Target, a transglycosylase from Clostridium (possibly one domain of it): MATIKYKVIKCDECNHEFKLKPKIMKVKTINNQINSESVDRHYFLCPKCKHRYVVMYQDQKIKDNLKSMELIRQKASELKVNDIRYERLALEHNKLKQQNLNQSRAYKRVYGS

Starting design, a 74-residue minibinder: EEEEESEEEERAMIELLKNMILMFADDPEEAEEIYKDLTEDKSEEAAEALFELMRDDEGASDAFRLFVSSFMEE

The predicted pose of the binder on its target:
Amino acid sequence: MATIKYKVIKCDECNHEFKLKPKIMKVKTINNQINSESVDRHYFLCPKCKHRYVVMYQDQKIKDNLKSMELIRQKASELKVNDIRYERLALEHNKLKQQNLNQSRAYKRVYGS
Amino acid sequence: EEEEESEEEERAMIELLKNMILMFADDPEEAEEIYKDLTEDKSEEAAEALFELMRDDEGASDAFRLFVSSFMEE
Repeated sequence: MATIKYKVIKCDECNHEFKLKPKIMKVKTINNQINSESVDRHYFLCPKCKHRYVVMYQDQKIKDNLKSMELIRQKASELKVNDIRYERLALEHNKLKQQNLNQSRAYKRVYGS
Repeated sequence: EEEEESEEEERAMIELLKNMILMFADDPEEAEEIYKDLTEDKSEEAAEALFELMRDDEGASDAFRLFVSSFMEE
């Protein structure tokens, strides 16, 4: 991949303008003692007001689903036009996508946006 | 301001973007089209496609939109 150009964005809380360079991105692992679940929070802070912006929560199940979805994407790309196997791959993709979106929403409710 | 990002840090950003593509693409073919843009050094085009998907998806957060918008056209 070539070098990414980062555009100026504006903080919703304080209107501070900044570039979201990779070194601003943070990952914090949250351990849930009740169910032994480990959740990674991918987030960044506004450089001025420190407001937290959570981009994504990932637990091991979400990570496993994403790996499966990448394999589904690859398999689907190898199919010829009108291959009957495509419908099954698309259904499985959507199933895993919905599982991840549901879980992501749950984490946002529990650990915050 | 000068770009001083390491290759490792940029790789982590691209990986997060790839994961967002999988989370929001409607089907594997759409995910593949966006992935091709990333692999062909067209990260701005991939981000625009993802932003449009997230605009219509109620599951997207403001943080998702801010993150993706940082890759869009100058």

The site spans a strand-rich region of the target, including K7, I9, F44 and Y53 to M56, and a helical region, including L66, R73, H93, K97 and L101. Binder helix 4 lies against the strands, helix 2 meets the helices, and helix 1 reaches both. Every structure and every effect on binding here is computed, not measured. Swaps always refer to the binder, and the starting design is the first running best.

The first variant combines E5D and D62S. Binder E5 rests on target K21 and P22 from the opening loop, while D62 in helix 4 sits near the like charge of target D12. Predicted binding is essentially unchanged. D5 touches target P22 and hydrogen-bonds to the K23 backbone, and S62 removes the charge pairing, but the binder also loses a backbone hydrogen bond to target K108. Gains and losses may cancel.

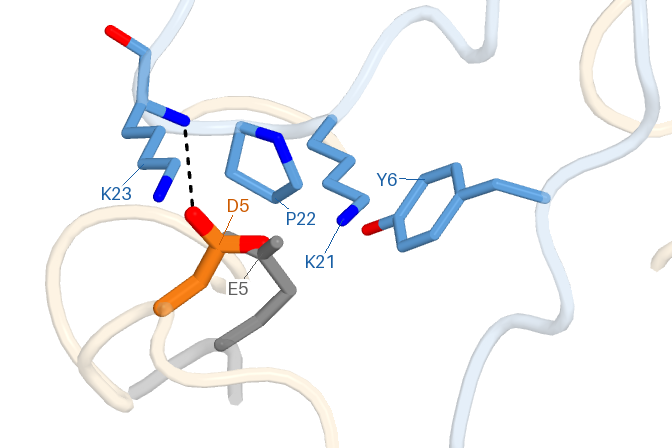
E5D beside target Y6, K21, P22 and K23, with the old side chain gray, the new one orange and the target's residues blue. Here and below, any dashes link polar atoms that lie close in one sampled model; some don't hold up in repeat predictions, and the text doesn't count them.

E9A shortens a helix 1 residue touching target K23, and A63D puts an acid where helix 4 meets target Y53, V54 and V55. The predicted effect is neutral. A9 touches target P22 instead, and D63 gives up V55 but hydrogen-bonds to the V54 backbone, which may offset the cost of placing a charge there.

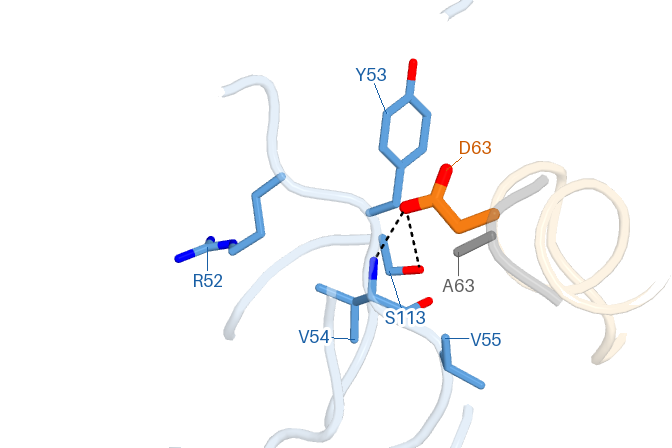
A63D with target R52, Y53, V54, V55 and S113.

Next come E5Y, Y35E, S70E and E74D. Binder E5 touches target K21 and P22, Y35 in helix 2 leans on target R73, S70 shares a backbone hydrogen bond with target K7, and E74 grazes that same lysine. The variant is predicted to weaken binding greatly. It cannot be placed on the target with confidence, so there are no new contacts to explain the drop or single out a swap.

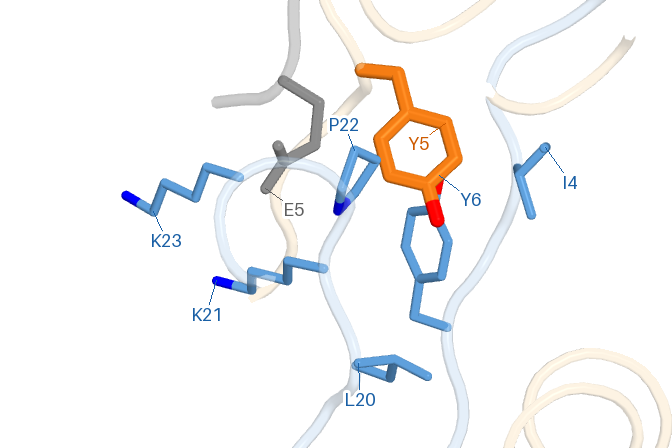
E5Y, laid onto the earlier design's pose, with target I4, Y6, L20, K21, P22 and K23.

Y35A removes the ring lying against target R73, and E74I changes the terminal residue near target K7. This is a poorer predicted binder. A35 hardly reaches the arginine, and I74 has no stable partner. An aromatic ring suits arginine's flat, charged end, so its loss is a plausible cause, consistent with the drop in the Y35E variant.

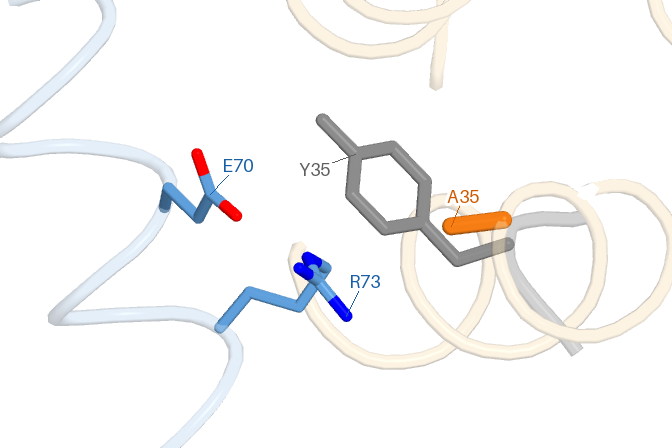
Y35A near target E70 and R73.

Binder E29 in helix 2 contacts target Y86, and F67 in helix 4 covers target L20, M25 and V55. With E29W and F67L, predicted binding stays level. W29 touches target Y86 and A76 and hydrogen-bonds to the A76 backbone, while L67 keeps only L20. Either the smaller hydrophobic residue suffices or the tryptophan compensates.

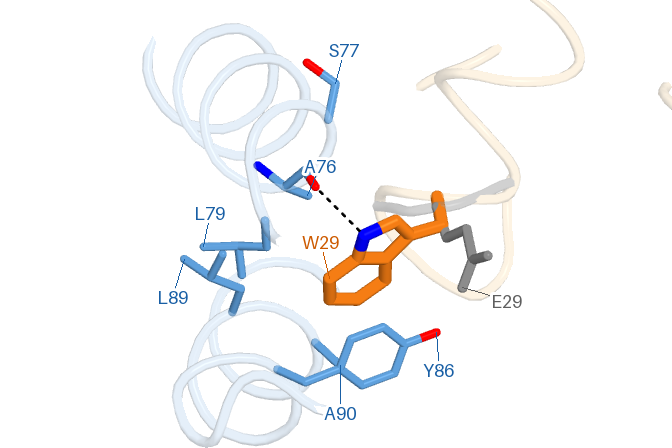
E29W with target A76, S77, L79, Y86, L89 and A90.

E1P, E5D, P28I and S43T are made together. Binder E1 brushes target K21, E5 rests on K21 and P22, and S43 has no lasting contact. P28, early in helix 2, nestles among target I72, A76, Y86, A90 and H93. The computed effect is negligible. I28 sits against target R73, A76, A90 and H93, and the other new residues stay clear of the target. This largely nonpolar hollow seems to accept either side chain.

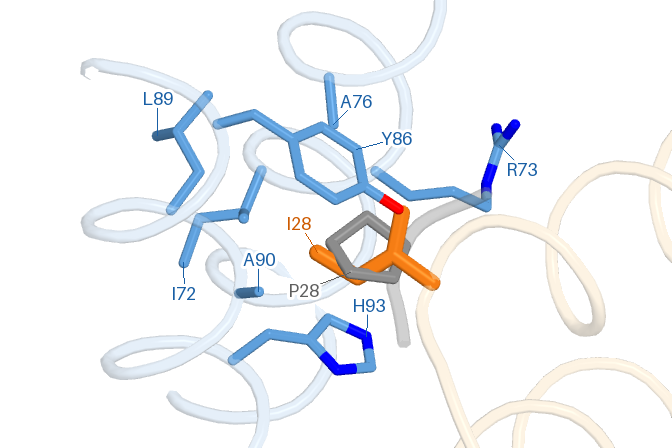
P28I among target I72, R73, A76, Y86, L89, A90 and H93.

M23W enlarges a helix 1 residue lodged against target L66, N100 and L101, and E74I again replaces the glutamate near target K7. The pair is predicted to impair binding. I74 makes no lasting contact. W23 leaves target L66 and reaches M56, I62 and S104, while binder F24 loses target L101 and binder A25 loses its hydrogen bond to target H93. The rigid ring may displace its neighbors, though both variants carrying I74 fare poorly.

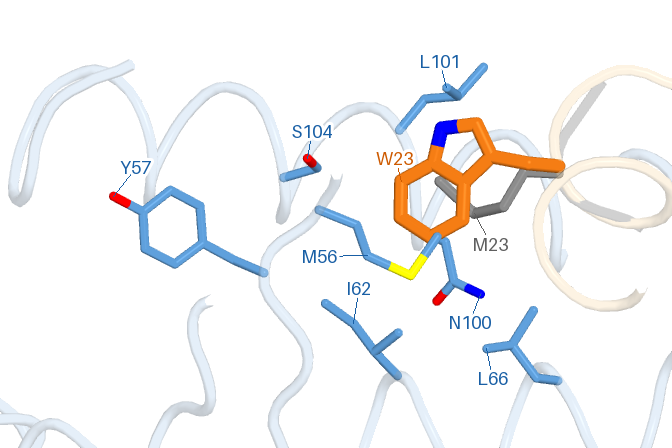
M23W with target M56, Y57, I62, L66, N100, L101 and S104.

Another variant brings A12Y, F24Y, L66K and E74S. In helix 1, binder A12 has no steady partner, while F24 touches target L101 and hydrogen-bonds through its backbone to target K97. Binder L66 in helix 4 lies on target I9, F44 and Y53, and E74 grazes target K7. The combination is predicted to strengthen binding and becomes the running best, with all its swaps carried forward.

Y12 now covers target M25, V27 and H42 and hydrogen-bonds to the histidine. K66 keeps target Y53, hydrogen-bonds to the K10 backbone and forms a salt bridge with D12. Y24 repeats the old contacts, and S74 adds none. Filling unused surface and meeting an acid with a base are the likeliest explanations, but neither is tested alone.

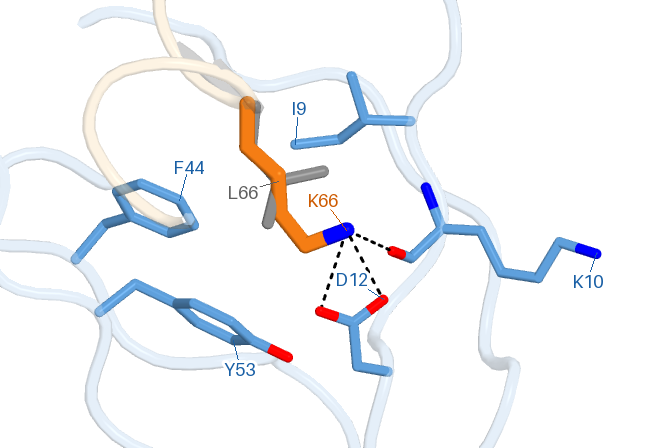
L66K with target I9, K10, D12, F44 and Y53.

E5L replaces a glutamate now resting on target Y6 and P22, and T39V alters a helix 2 residue with no regular target contact. The predicted effect is negative. L5 keeps only target P22, and V39 still has no partner. Position 5 may prefer an acid beside target K21 and K23, since variants with aspartate hold level while those with tyrosine or leucine fall.

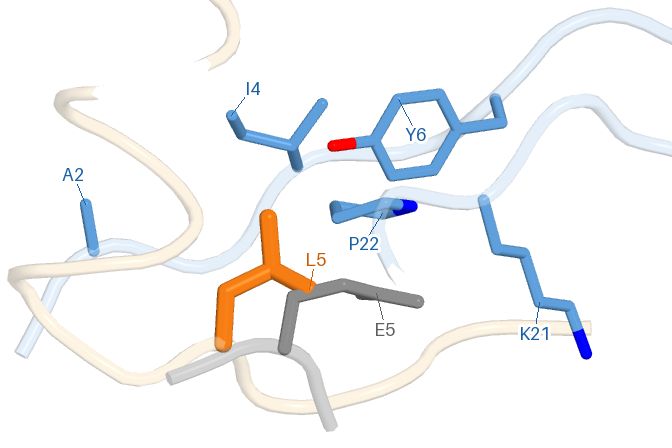
E5L near target A2, I4, Y6, K21 and P22.

E3G changes a loop residue with no stable contact, and E32N changes one in helix 2 that forms a salt bridge with target R73 and touches S77. Predicted binding hardly moves. G3 stays off the target, while N32 lies against target R73 and hydrogen-bonds to it, so a neutral polar partner appears sufficient.

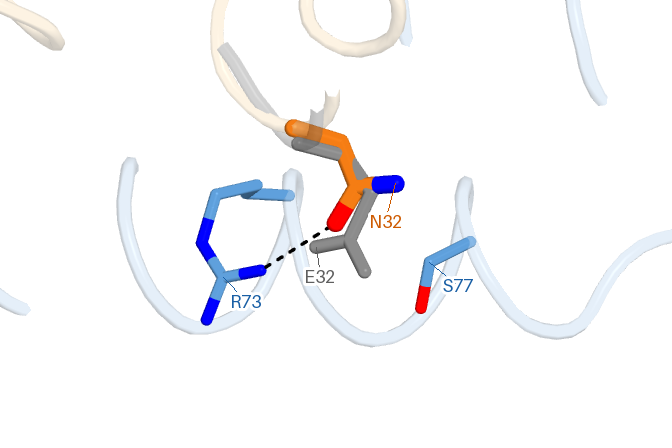
E32N beside target R73 and S77.

A31M and F67W both add bulk, where helix 2 touches target R73 and where helix 4 covers target L20, M25 and V55. They are computed to be unfavorable. M31 additionally reaches target H93, and W67 reaches target F44. The contacts do not explain the decline, though crowding is possible.

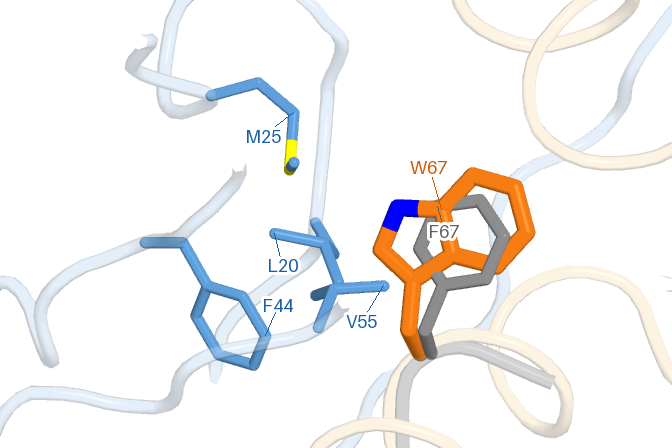
F67W with target L20, M25, F44 and V55.

In helix 1, E9M replaces a residue on target P22 and K23, and L16R replaces one on target H42. The result is a poorer predicted binder. M9 keeps the same partners. R16 touches target M25 and M56 and hydrogen-bonds to H42, while binder Y12 loses both its M25 contact and its bond to H42. The arginine may compete with the tyrosine, and it brings charge into a hydrophobic patch.

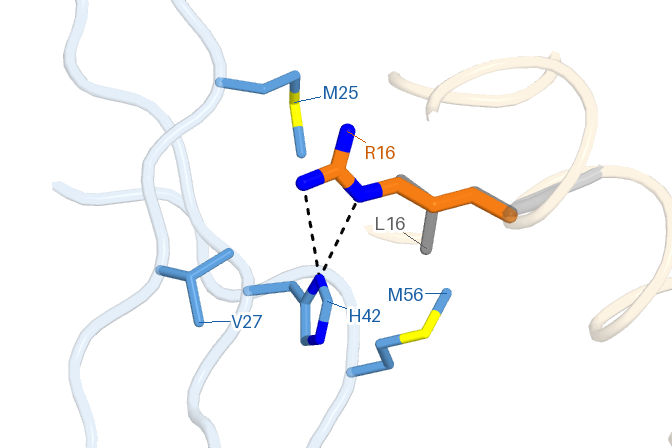
L16R with target M25, V27, H42 and M56.

I14F, A25L, A31G and M72R come together. Binder I14 touches target I4, and A25, in the loop after helix 1, makes backbone hydrogen bonds to target H93 and K97. A31 touches target R73, and M72 skims target K7. The variant is predicted to weaken binding. F14 scarcely reaches its partner, G31 loses contact, and R72 remains peripheral. L25 touches target R73 but drops the bond to H93. Several small losses may add up.

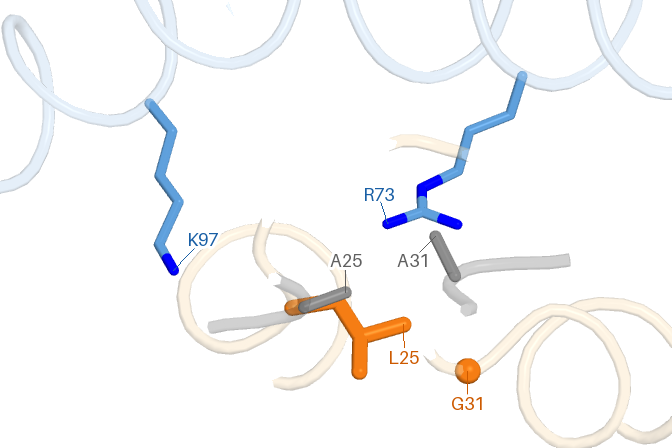
A25L and A31G with target R73 and K97.

L22I alters a helix 1 residue set against target L66, M69, E70 and R73. It comes with A25G at the loop bonded to target H93 and K97, A31V beside target R73, and F67H over target L20, M25 and V55. The predicted effect is strongly negative. I22 keeps only target L66 and M69, G25 loses H93, V31 retains R73, and H67 loses M25. Valine and isoleucine suit helices less well than the residues they replace, and histidine is polar for its patch, so several causes are plausible.

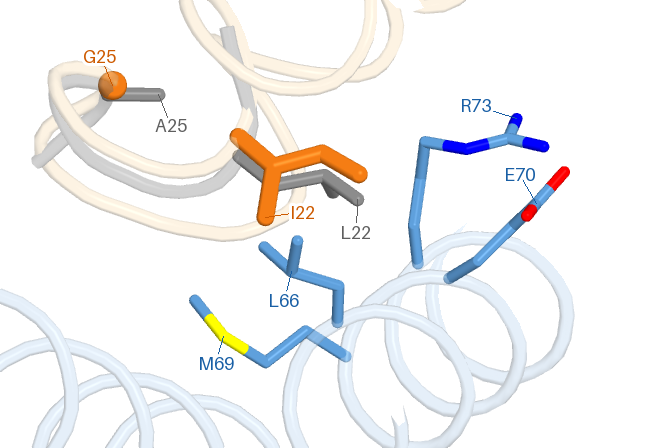
L22I and A25G with target L66, M69, E70 and R73.

Binder D41 hydrogen-bonds from a loop to the backbone of target T3, and A60, in another loop, has no consistent partner. D41I with A60Q is predicted to impair binding. I41 loses contact, and Q60 only skims target V54, V55 and K108. Isoleucine cannot make the side-chain hydrogen bond, and aspartate may also help shape the loop.

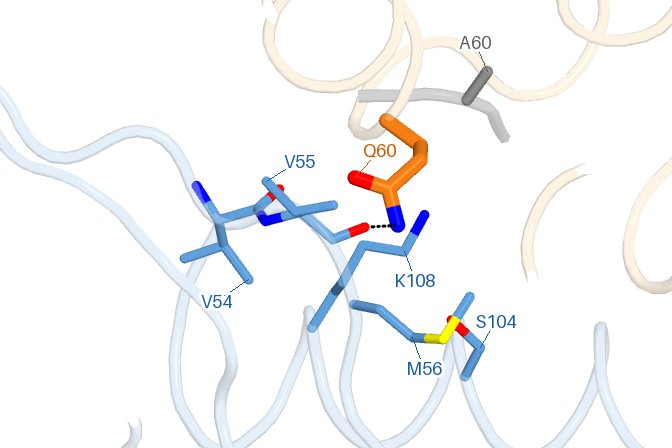
A60Q near target V54, V55, M56, S104 and K108.

E7H, P28I, E44R and A63P follow. Binder E7 brushes target M1, P28 sits among target I72, A76, A90 and H93, E44 in helix 3 forms a salt bridge with target K7, and A63 lies on target Y53 to V55. Predicted binding is about the same. H7 and R44 have no lasting contacts, I28 touches target I72, R73, Y86 and H93, and P63 keeps Y53 and V54. The salt bridge seems dispensable in this combination.

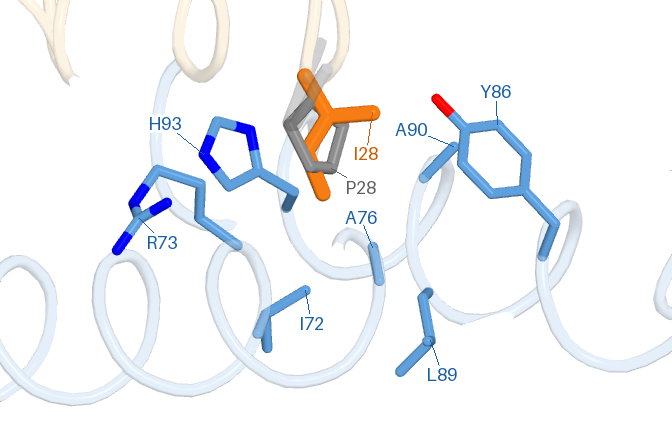
P28I with target I72, R73, A76, Y86, L89, A90 and H93.

Y12L, N19L and L22D change helix 1, alongside D41V. Binder Y12 covers target M25, V27 and H42, N19 touches target M56 and L66, L22 spans target L66 to R73, and D41 bonds to target T3. The set is computed to be highly unfavorable. L12 merely grazes target P22, L19 keeps only M56, and V41 makes no stable contact. D22 gains a salt bridge with target R73 but gives up M69 and E70. The new charge pair probably cannot repay so much lost packing.

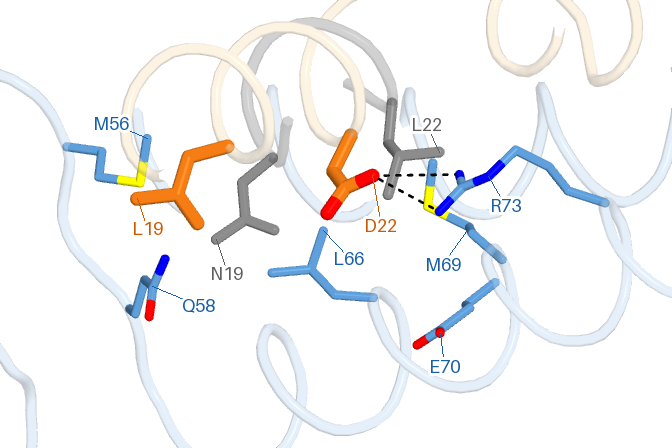
L22D and N19L with target M56, Q58, L66, M69, E70 and R73.

A63G and F64I shrink adjacent helix 4 residues, which lie on target Y53 to V55 and on target V55 and M56, respectively. They are predicted to improve binding, and both pass into the running best. G63 only lightly touches the target strands, and I64 keeps V55. The contacts alone do not explain the gain. Less bulk may let the helix settle more comfortably, although aspartate and proline at 63 are tolerated in other variants.

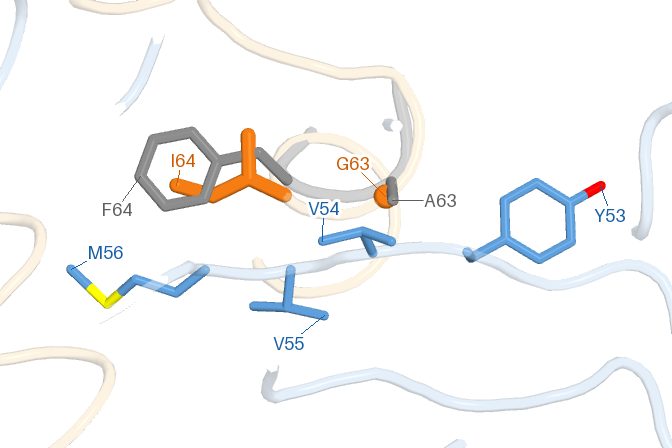
A63G and F64I against target Y53, V54, V55 and M56.

E10Q, M13F, M23P and D41E are combined. Binder E10 skims target A2, I4 and Y6, M13 lies on target P22 and M25, M23 meets target L66, N100 and L101, and D41 now just brushes target A2 and T3. This is a far poorer predicted binder. Q10 touches target I4, E41 touches A2, and F13 spreads onto I4, Y6, L20 and K21, while P23 loses N100. Proline may distort helix 1, or phenylalanine may push it aside, as binder Y12, N19 and L22 all shed contacts.

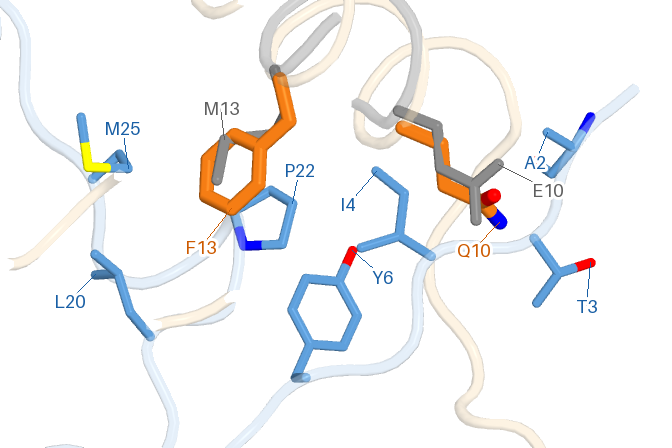
M13F and E10Q with target A2, T3, I4, Y6, L20, P22 and M25.

The best design overall carries A12Y, F24Y, A63G, F64I, L66K and E74S. It is a far better predicted binder than the start, with a confidently modelled interface.

Final design: EEEEESEEEERYMIELLKNMILMYADDPEEAEEIYKDLTEDKSEEAAEALFELMRDDEGASDGIRKFVSSFMES

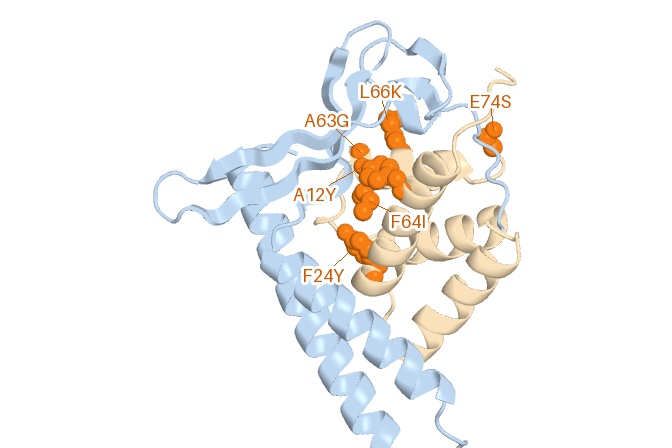
The whole final complex, with the target pale blue, the binder pale orange and side chains that differ from the start as orange spheres.

The predictions favor a binder that covers both regions of the site, though every position's preference is inferred from combined swaps. On the strand side, they favor tyrosine at binder position 12 against target M25, V27 and H42, with leucine beside it at 16. Helix 4 does best with glycine at 63, isoleucine at 64, lysine at 66 facing target D12, and phenylalanine or perhaps leucine at 67.

On the helical side, they favor leucine at binder position 22 and methionine at 23 against target L66 and its surroundings, plus alanine at 25, whose backbone bonds to target H93 and K97. Position 28 takes proline or isoleucine. Target R73 is best met by alanine at 31, glutamate or asparagine at 32, and tyrosine at 35.

The predictions argue against tryptophan at binder positions 23 and 67, charge at 16 or 22, proline at 23, and replacing D41 or making position 5 hydrophobic. Extra contacts from a larger side chain are no guarantee of better predicted binding, especially when its neighbors lose theirs.